# Design review: a minibinder for a SUF system Fe-S cluster assembly regulator

Target, the regulator from Gammaproteobacteria: MSKKVDPFSLRPTGGLIRGEIELLRLGKLPDYGLVIATLFVGADHLLTTNEITKCSKIPLATVRKLLKSLVDAGLLVSHRGSTGGYQLAQEAQRISIAEIIEAIDGPIILTECAGSHRGNNCALAGSCHLNEKWCELNREIVEKLQSISLEEFAR

Starting binder, 94 residues: QLKYKKHYSFEREQDVEINGKKRHLFLRVNIFAVDEDGSLKIASRVKLDGKLLDLSGKLSFPGENSKYDKDKFTEEDAKKLFLEYLELVIKALQ

Modelled complex:
Amino acid sequence: MSKKVDPFSLRPTGGLIRGEIELLRLGKLPDYGLVIATLFVGADHLLTTNEITKCSKIPLATVRKLLKSLVDAGLLVSHRGSTGGYQLAQEAQRISIAEIIEAIDGPIILTECAGSHRGNNCALAGSCHLNEKWCELNREIVEKLQSISLEEFAR
Amino acid sequence: QLKYKKHYSFEREQDVEINGKKRHLFLRVNIFAVDEDGSLKIASRVKLDGKLLDLSGKLSFPGENSKYDKDKFTEEDAKKLFLEYLELVIKALQ
Repeated sequence: MSKKVDPFSLRPTGGLIRGEIELLRLGKLPDYGLVIATLFVGADHLLTTNEITKCSKIPLATVRKLLKSLVDAGLLVSHRGSTGGYQLAQEAQRISIAEIIEAIDGPIILTECAGSHRGNNCALAGSCHLNEKWCELNREIVEKLQSISLEEFAR
Repeated sequence: QLKYKKHYSFEREQDVEINGKKRHLFLRVNIFAVDEDGSLKIASRVKLDGKLLDLSGKLSFPGENSKYDKDKFTEEDAKKLFLEYLELVIKALQ
């Protein structure tokens, strides 16, 4: 019933044009990771993989992968045994959605020129004085995602 | 009593020198208070120049194989373990 319409919509209506231009969008895995992470907000017990799979309706293999990524990033801690499961490593208000996205998909990079993994080819530098503006936009979006706590996001 | 356990959280950012180059280290550790069996559970988050590192399986947290008295384990004890781990992380990055 409660509708959270945010300016980013985790599934933008615009299409992704692969191979030529990297458009602004979150991948499916970071979306799923955020869904899983919100299940921990307000939880009063450890959540098992089975509980998470049932609640999220995300395939079991994918849930396992995402939980591993979140544990490896220090955002969840796992407990073994028959009473085991997962819990947040920190209070939900101290975890940002940027941290969740980063844990799953790596650094949040909106354009090639803002990132370190493919965008430092300077072929466009002379023809694109907009490079600074793209870097600034990327930084502002990352900062916004960093400002949104997991607790706020789960409301 | 079957809920989340108490925990201590520590965070440090500092420049470190690695192979003659200054790098920016971020370390956050959440140490959950001692379980009923005396063991610690921890979650760590390590970044170098903003890039998340996975040190699991490569570096052990001090005291992860030790047993502690849950009634006597304090924030000061946890801070000591955090500082020891910070030293180990810096050494491992050399």

The binder lays its sheet across target strand residues V77, H79 and Q87, the loop holding A89 and Q90, and helical residues D72, A73, E99 and E102. All structures and binding effects here are computed, not measured, and may be mistaken.

Each step makes replacements in the parent, the best design so far. Residues called the target's belong to the regulator, and all others to the binder.

## 1. R45T/S56R

R45, on the third strand, forms salt bridges with target E99 and E102 and a hydrogen bond to the target A73 backbone. Loop residue S56 grazes target D72. Predicted binding strength for R45T/S56R seems far lower than for the parent. No reliable pose emerges. Threonine, short and neutral, probably cannot replace arginine's links, though either replacement could be responsible.

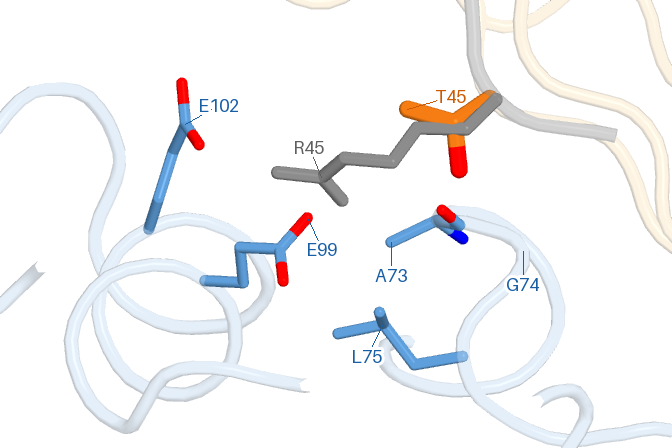
R45T overlaid on the parent's pose near target A73, E99 and E102, with the old side chain gray, the new one orange and target residues blue. Dashes in these pictures mark polar contacts in a single prediction; the description keeps to bonds found in a majority of the models.

## 2. F32L/R45I

F32, on the second strand, rests against target V77, Q87 and A89, while R45 bridges the target's glutamates. The binder bearing F32L/R45I is modelled to engage the target much less tightly than the parent does. Its placement is uncertain. Losing a flat ring and a charge together may weaken both patches.

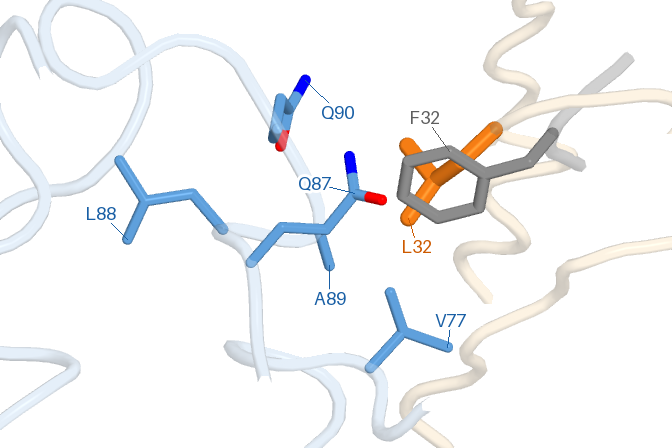
F32L overlaid on the parent's pose near target V77, Q87 and A89.

## 3. F32Y/K41E

F32 covers the patch around target V77, and third-strand K41 lies against target H79. Benchmarked against the parent, F32Y/K41E ranks far lower for predicted binding. The model cannot settle on a complex. Tyrosine's hydroxyl may be hard to bury here, but the charge reversal at 41 could also matter.

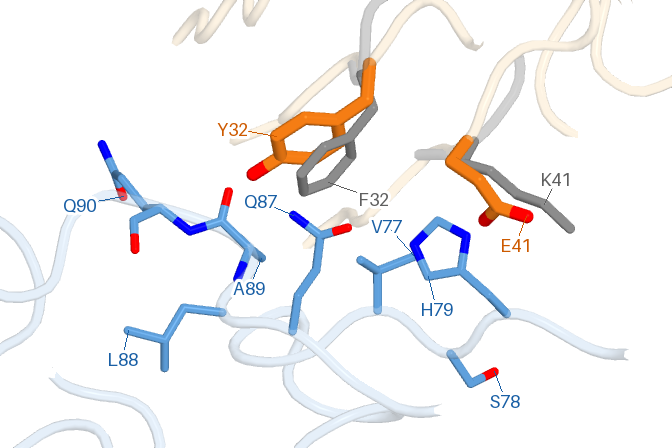
F32Y/K41E overlaid on the parent's pose near target V77, H79 and A89.

## 4. K3S/L52I

Both positions are in loops: K3 has no steady contact, and L52 packs against target A73. Taken alone, the prediction suggests K3S/L52I may well bind less tightly than the parent. The docking is unreliable. Isoleucine branches closer to the backbone than leucine and may fit the target's helix poorly, though its effect is not isolated.

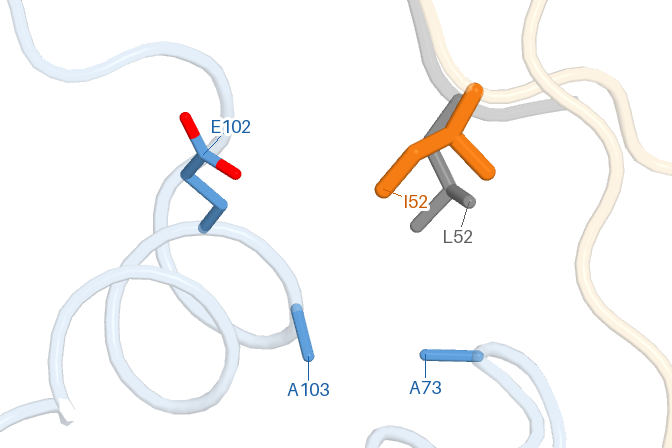
L52I beside target A73, E102 and A103.

## 5. S9V/K51Y

First-strand S9 only brushes target Q90, and loop residue K51 has no lasting partner. Given S9V/K51Y, the variant is expected to fall far short of the parent in binding. No trustworthy pose results, and such sparse original contacts do not explain the loss.

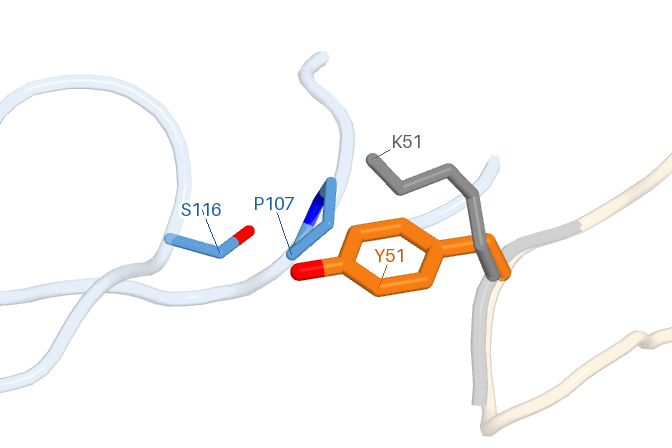
K51Y overlaid on the parent's pose near target P107 and S116.

## 6. K5R/S9D/R28V/N30H

On the second strand, R28 hydrogen-bonds to target Q90 and pairs with target E99, while N30 hydrogen-bonds to the target A89 backbone. On the first, K5 has no steady contact and S9 skims target Q90. Computed binding for this variant seems much weaker than for the parent. The complex is poorly defined. Removing the polar anchors at 28 and 30 is a plausible cause, but the replacements cannot be separated.

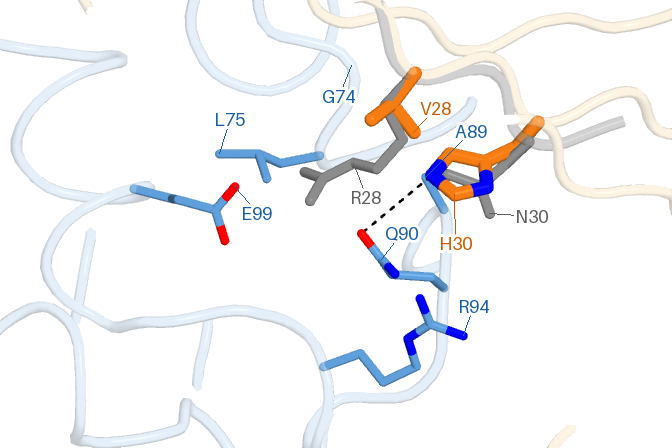
R28V and N30H beside target A89, Q90 and E99.

## 7. Y4K/R45K

Loop residue Y4 leans on target Q87, and R45 reaches target A73, E99 and E102. The binder bearing Y4K/R45K is predicted to engage the target far less tightly than the parent does. No dependable pose is found. Keeping a positive charge at 45 does not rescue this pair, perhaps because lysine has a different shape or because the ring at 4 is missed.

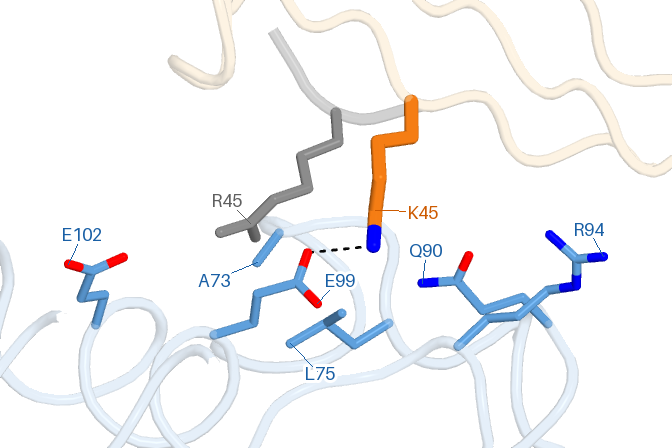
R45K beside target A73, E99 and E102.

## 8. N30R/I42Y

N30 bonds to the target A89 backbone, and third-strand I42 just reaches target V77. Against the parent, N30R/I42Y ranks much lower for modelled binding. Its position on the target is unresolved. Asparagine's compact amide may suit a close backbone contact better than arginine or the earlier histidine, although added bulk at 42 could also interfere.

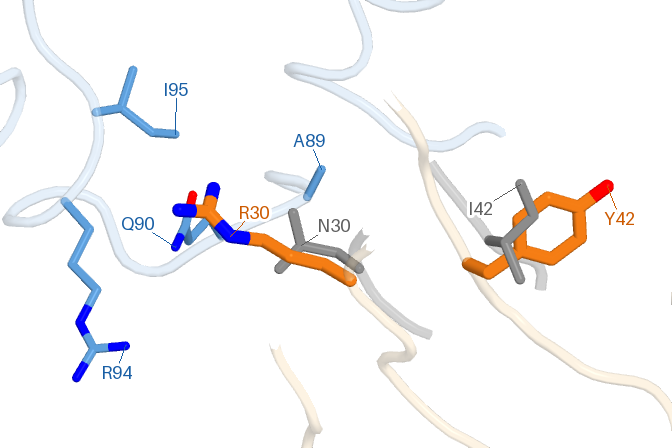
N30R/I42Y overlaid on the parent's pose near target A89, Q90 and R94.

## 9. F32H/K41R

F32 sits on target V77, Q87 and A89, and K41 on target H79. On this prediction, F32H/K41R may well bind far less tightly than the parent. No convincing complex forms. With leucine, tyrosine and histidine all appearing in weaker variants, the patch seems to prefer a wholly nonpolar ring, though each came with another replacement.

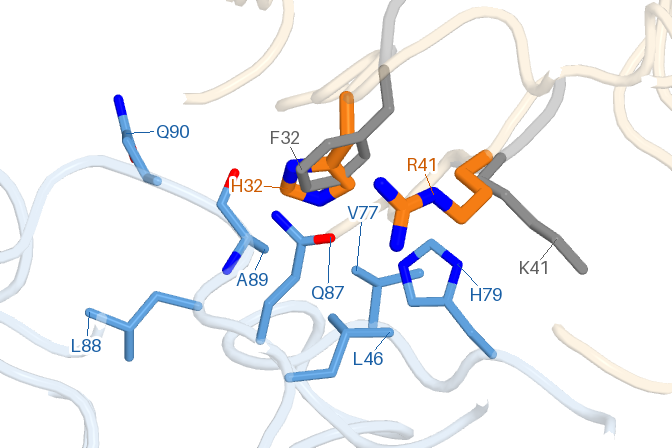
F32H/K41R overlaid on the parent's pose near target V77, H79 and A89.

## 10. K3F/K41Q

K3 has no stable partner, while K41 touches target H79. Given K3F/K41Q, the variant is expected to surpass the parent in binding. F3 packs against target L46 and Q87, Q41 keeps the target H79 contact, and R45 now also touches target L75. The ring probably buries nonpolar surface that lysine left unused, though Q41 may contribute. This variant becomes the parent.

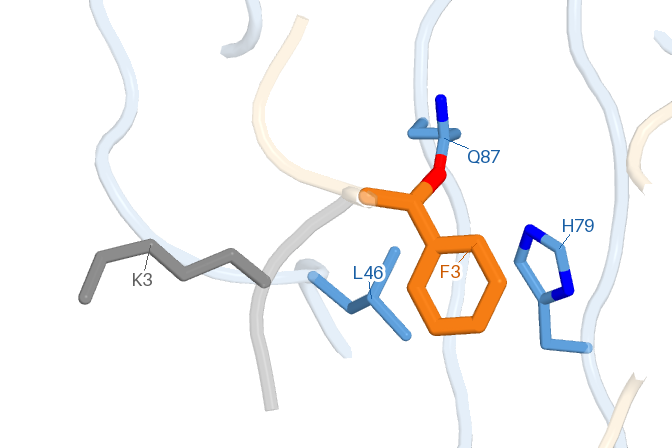
K3F beside target L46, H79 and Q87, with the old binder overlaid on the new pose.

## 11. S44M/K51R

Third-strand S44 makes a backbone-to-backbone hydrogen bond with target G74, while K51 has no steady contact. Predicted binding strength for S44M/K51R seems far below the parent's. M44 merely grazes target D72, A73 and G74, and R51 grazes target E102 and P107. The backbone bond is gone, suggesting that the larger methionine disturbs the strand's close approach.

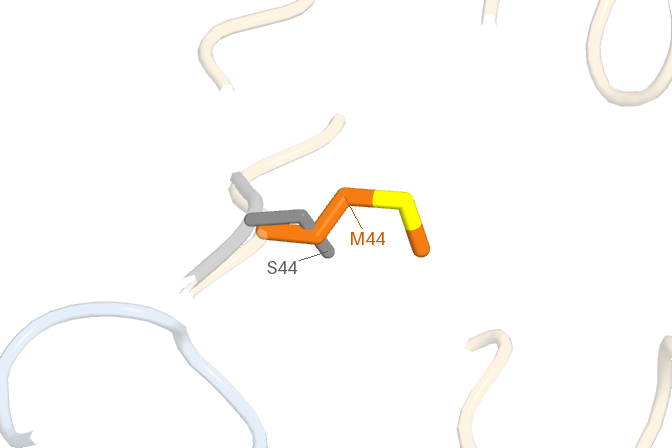
S44M, with no target residue close enough to be drawn.

## 12. L2Q/K47D

Loop residue L2 brushes target A43, and third-strand K47 forms a salt bridge with target E102. The binder bearing L2Q/K47D is computed to engage the target much less tightly than the parent does. It has no well-defined pose. Aspartate at 47 would face an acidic patch, making repulsion the likeliest explanation.

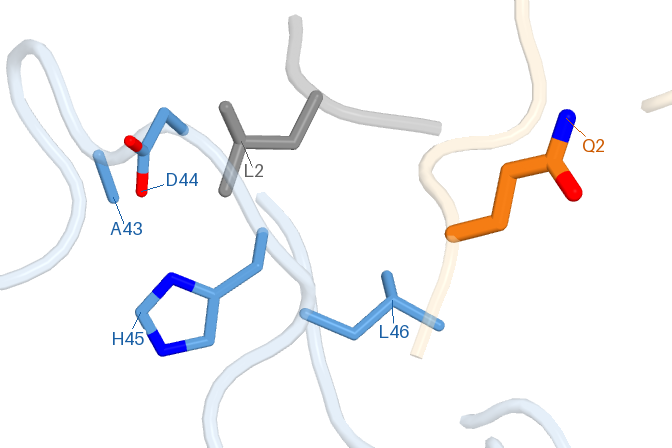
L2Q overlaid on the parent's pose near target A43, D44 and L46.

## 13. K51S/D54S

K51 has no lasting contact, and loop residue D54 sits near the like charge of target D72. Benchmarked against the parent, K51S/D54S ranks lower for predicted binding. Neither serine holds a contact, and F32 loses touch with target Q87. Removing the repulsion is not enough here, possibly because serine offers little in its place.

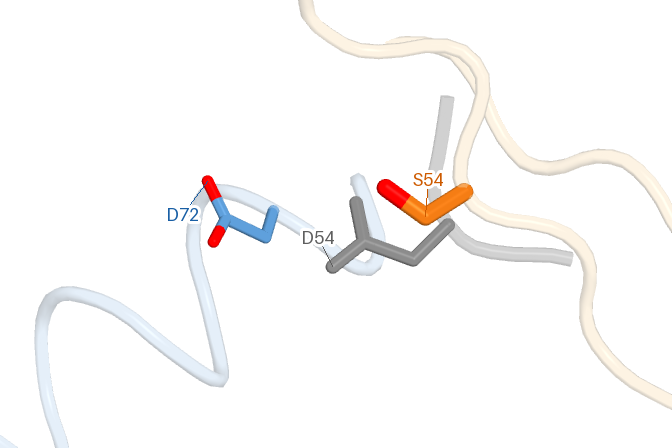
D54S beside target D72.

## 14. F3D/Q41R

F3 packs against target L46 and Q87, and Q41 against target H79. Judging by the model, F3D/Q41R may well bind far less tightly than the parent. The pose is unreliable. Aspartate is probably a poor partner for the target's leucine, and arginine at 41 again appears in a weaker variant.

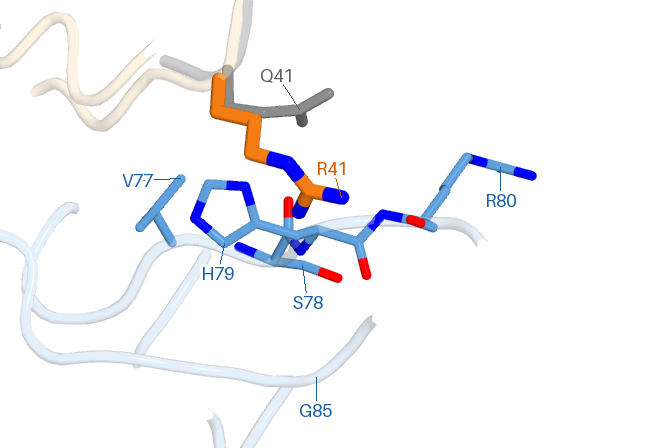
Q41R overlaid on the parent's pose near target V77, H79 and R80.

## 15. V34F/D54N/S56R/N65G

D54 lies near target D72, to which S56 hydrogen-bonds in this parent. Second-strand V34 and loop residue N65 have no steady contacts. With these replacements, the variant is expected to outdo the parent in binding. N54 hydrogen-bonds to target D72, and R56 packs against target V71 and D72, while F34 and G65 hold no contacts. Trading a repelling charge for a hydrogen-bond donor, with arginine alongside, likely suits this acidic spot. No single replacement can be credited, and all carry forward into the new parent.

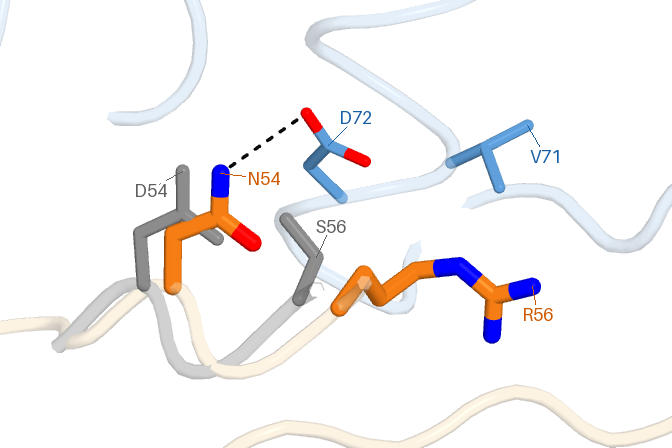
D54N and S56R beside target V71 and D72.

## 16. R45L/K51R

R45 still bonds to the target A73 backbone and bridges target E99 and E102, while K51 has no steady partner. Computed binding strength for R45L/K51R seems higher than for the parent.

L45 packs against target L75 and E99. R51 forms a salt bridge with target E102, hydrogen-bonds to the target I108 backbone and touches target V142. E11 gains a salt bridge with target R94, R28 bonds to that residue's backbone, and K47 shifts from target E102 to E99. Q41's contact with target H79 and N54's hydrogen bond to target D72 are lost.

The pair may work jointly, with leucine supplying packing while R51 takes over the charge pairing. That would fit the earlier setbacks at 45, which all lacked R51, and the K51R variant of step 11, which kept R45 and altered S44. This variant becomes the parent.

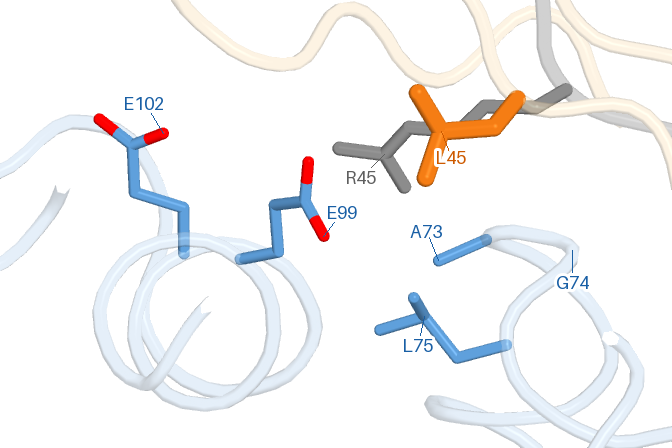
R45L beside target L75, E99 and E102.

## 17. S66K/L83D

Neither loop residue S66 nor helix residue L83 has a steady target contact. The binder bearing S66K/L83D is predicted to engage the target about as tightly as the parent does. Both positions stay out of the interface, which probably explains the tie. Q41 regains target H79, while Y4 loses target Q87. The parent is retained.

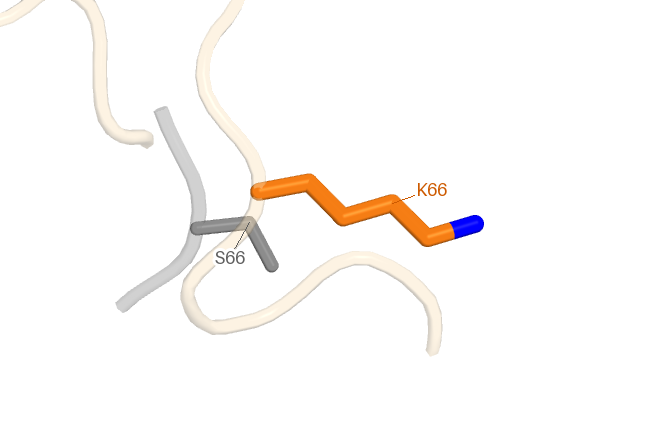
S66K, with no target residue close enough to be drawn.

## 18. F3M/R28M

F3 rests on target L46. R28 packs against target Q90, bonds to the target R94 backbone and pairs with target E99. Against the parent, F3M/R28M ranks far lower for predicted binding. No credible pose remains. Methionine, like the earlier valine, cannot make R28's polar links, though losing the ring at 3 may also count.

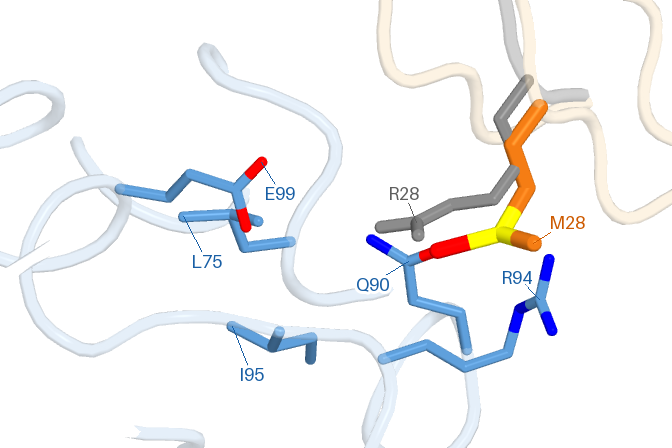
R28M beside target Q90, R94 and E99.

## The resulting design

The best design comes from step 16 and carries K3F/V34F/K41Q/R45L/K51R/D54N/S56R/N65G. It is predicted to bind far better than the starting binder, with a confidently modelled interface.

Final sequence: QLFYKKHYSFEREQDVEINGKKRHLFLRVNIFAFDEDGSLQIASLVKLDGRLLNLRGKLSFPGEGSKYDKDKFTEEDAKKLFLEYLELVIKALQ

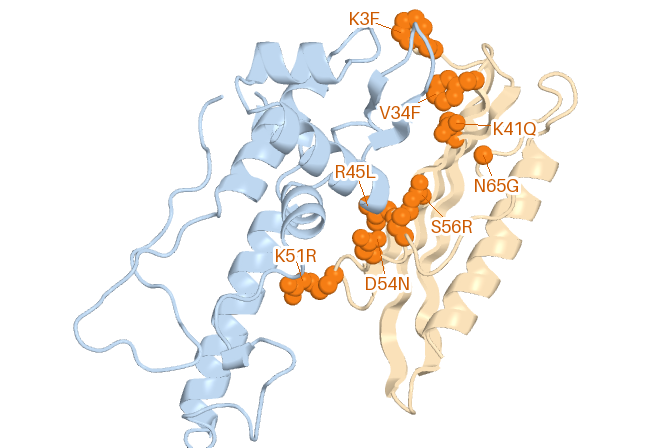
The final complex, with the target pale blue, the binder pale orange and side chains that differ from the start as orange spheres.

## What this target wants

The predictions favor aromatic rings along the target's strands and the neighboring loops. In the final model, F3 covers target L46, Y4 meets target Q87, F32 lies on target V77 and A89, and F34 reaches target H79. Leucines suit the middle of the site, with L45 on target L75 and L52 on target E102 and A103.

They also favor long, positive side chains facing the target's acids: R28 and K47 at target E99, R51 at target E102, and R56, now in a salt bridge, at target D72. E11 complements target R94. N30 offers a compact hydrogen-bond partner for the target A89 backbone, and neutral amides are favored at 41 and 54.

The predictions disfavor acids at 3, 41 and 47, arginine at 41, nonpolar residues at 28, bulk at 30 and 44, and replacing F32. Giving up R45 is favored only as leucine alongside R51. Every replacement was tested in combination, so these preferences remain inferences.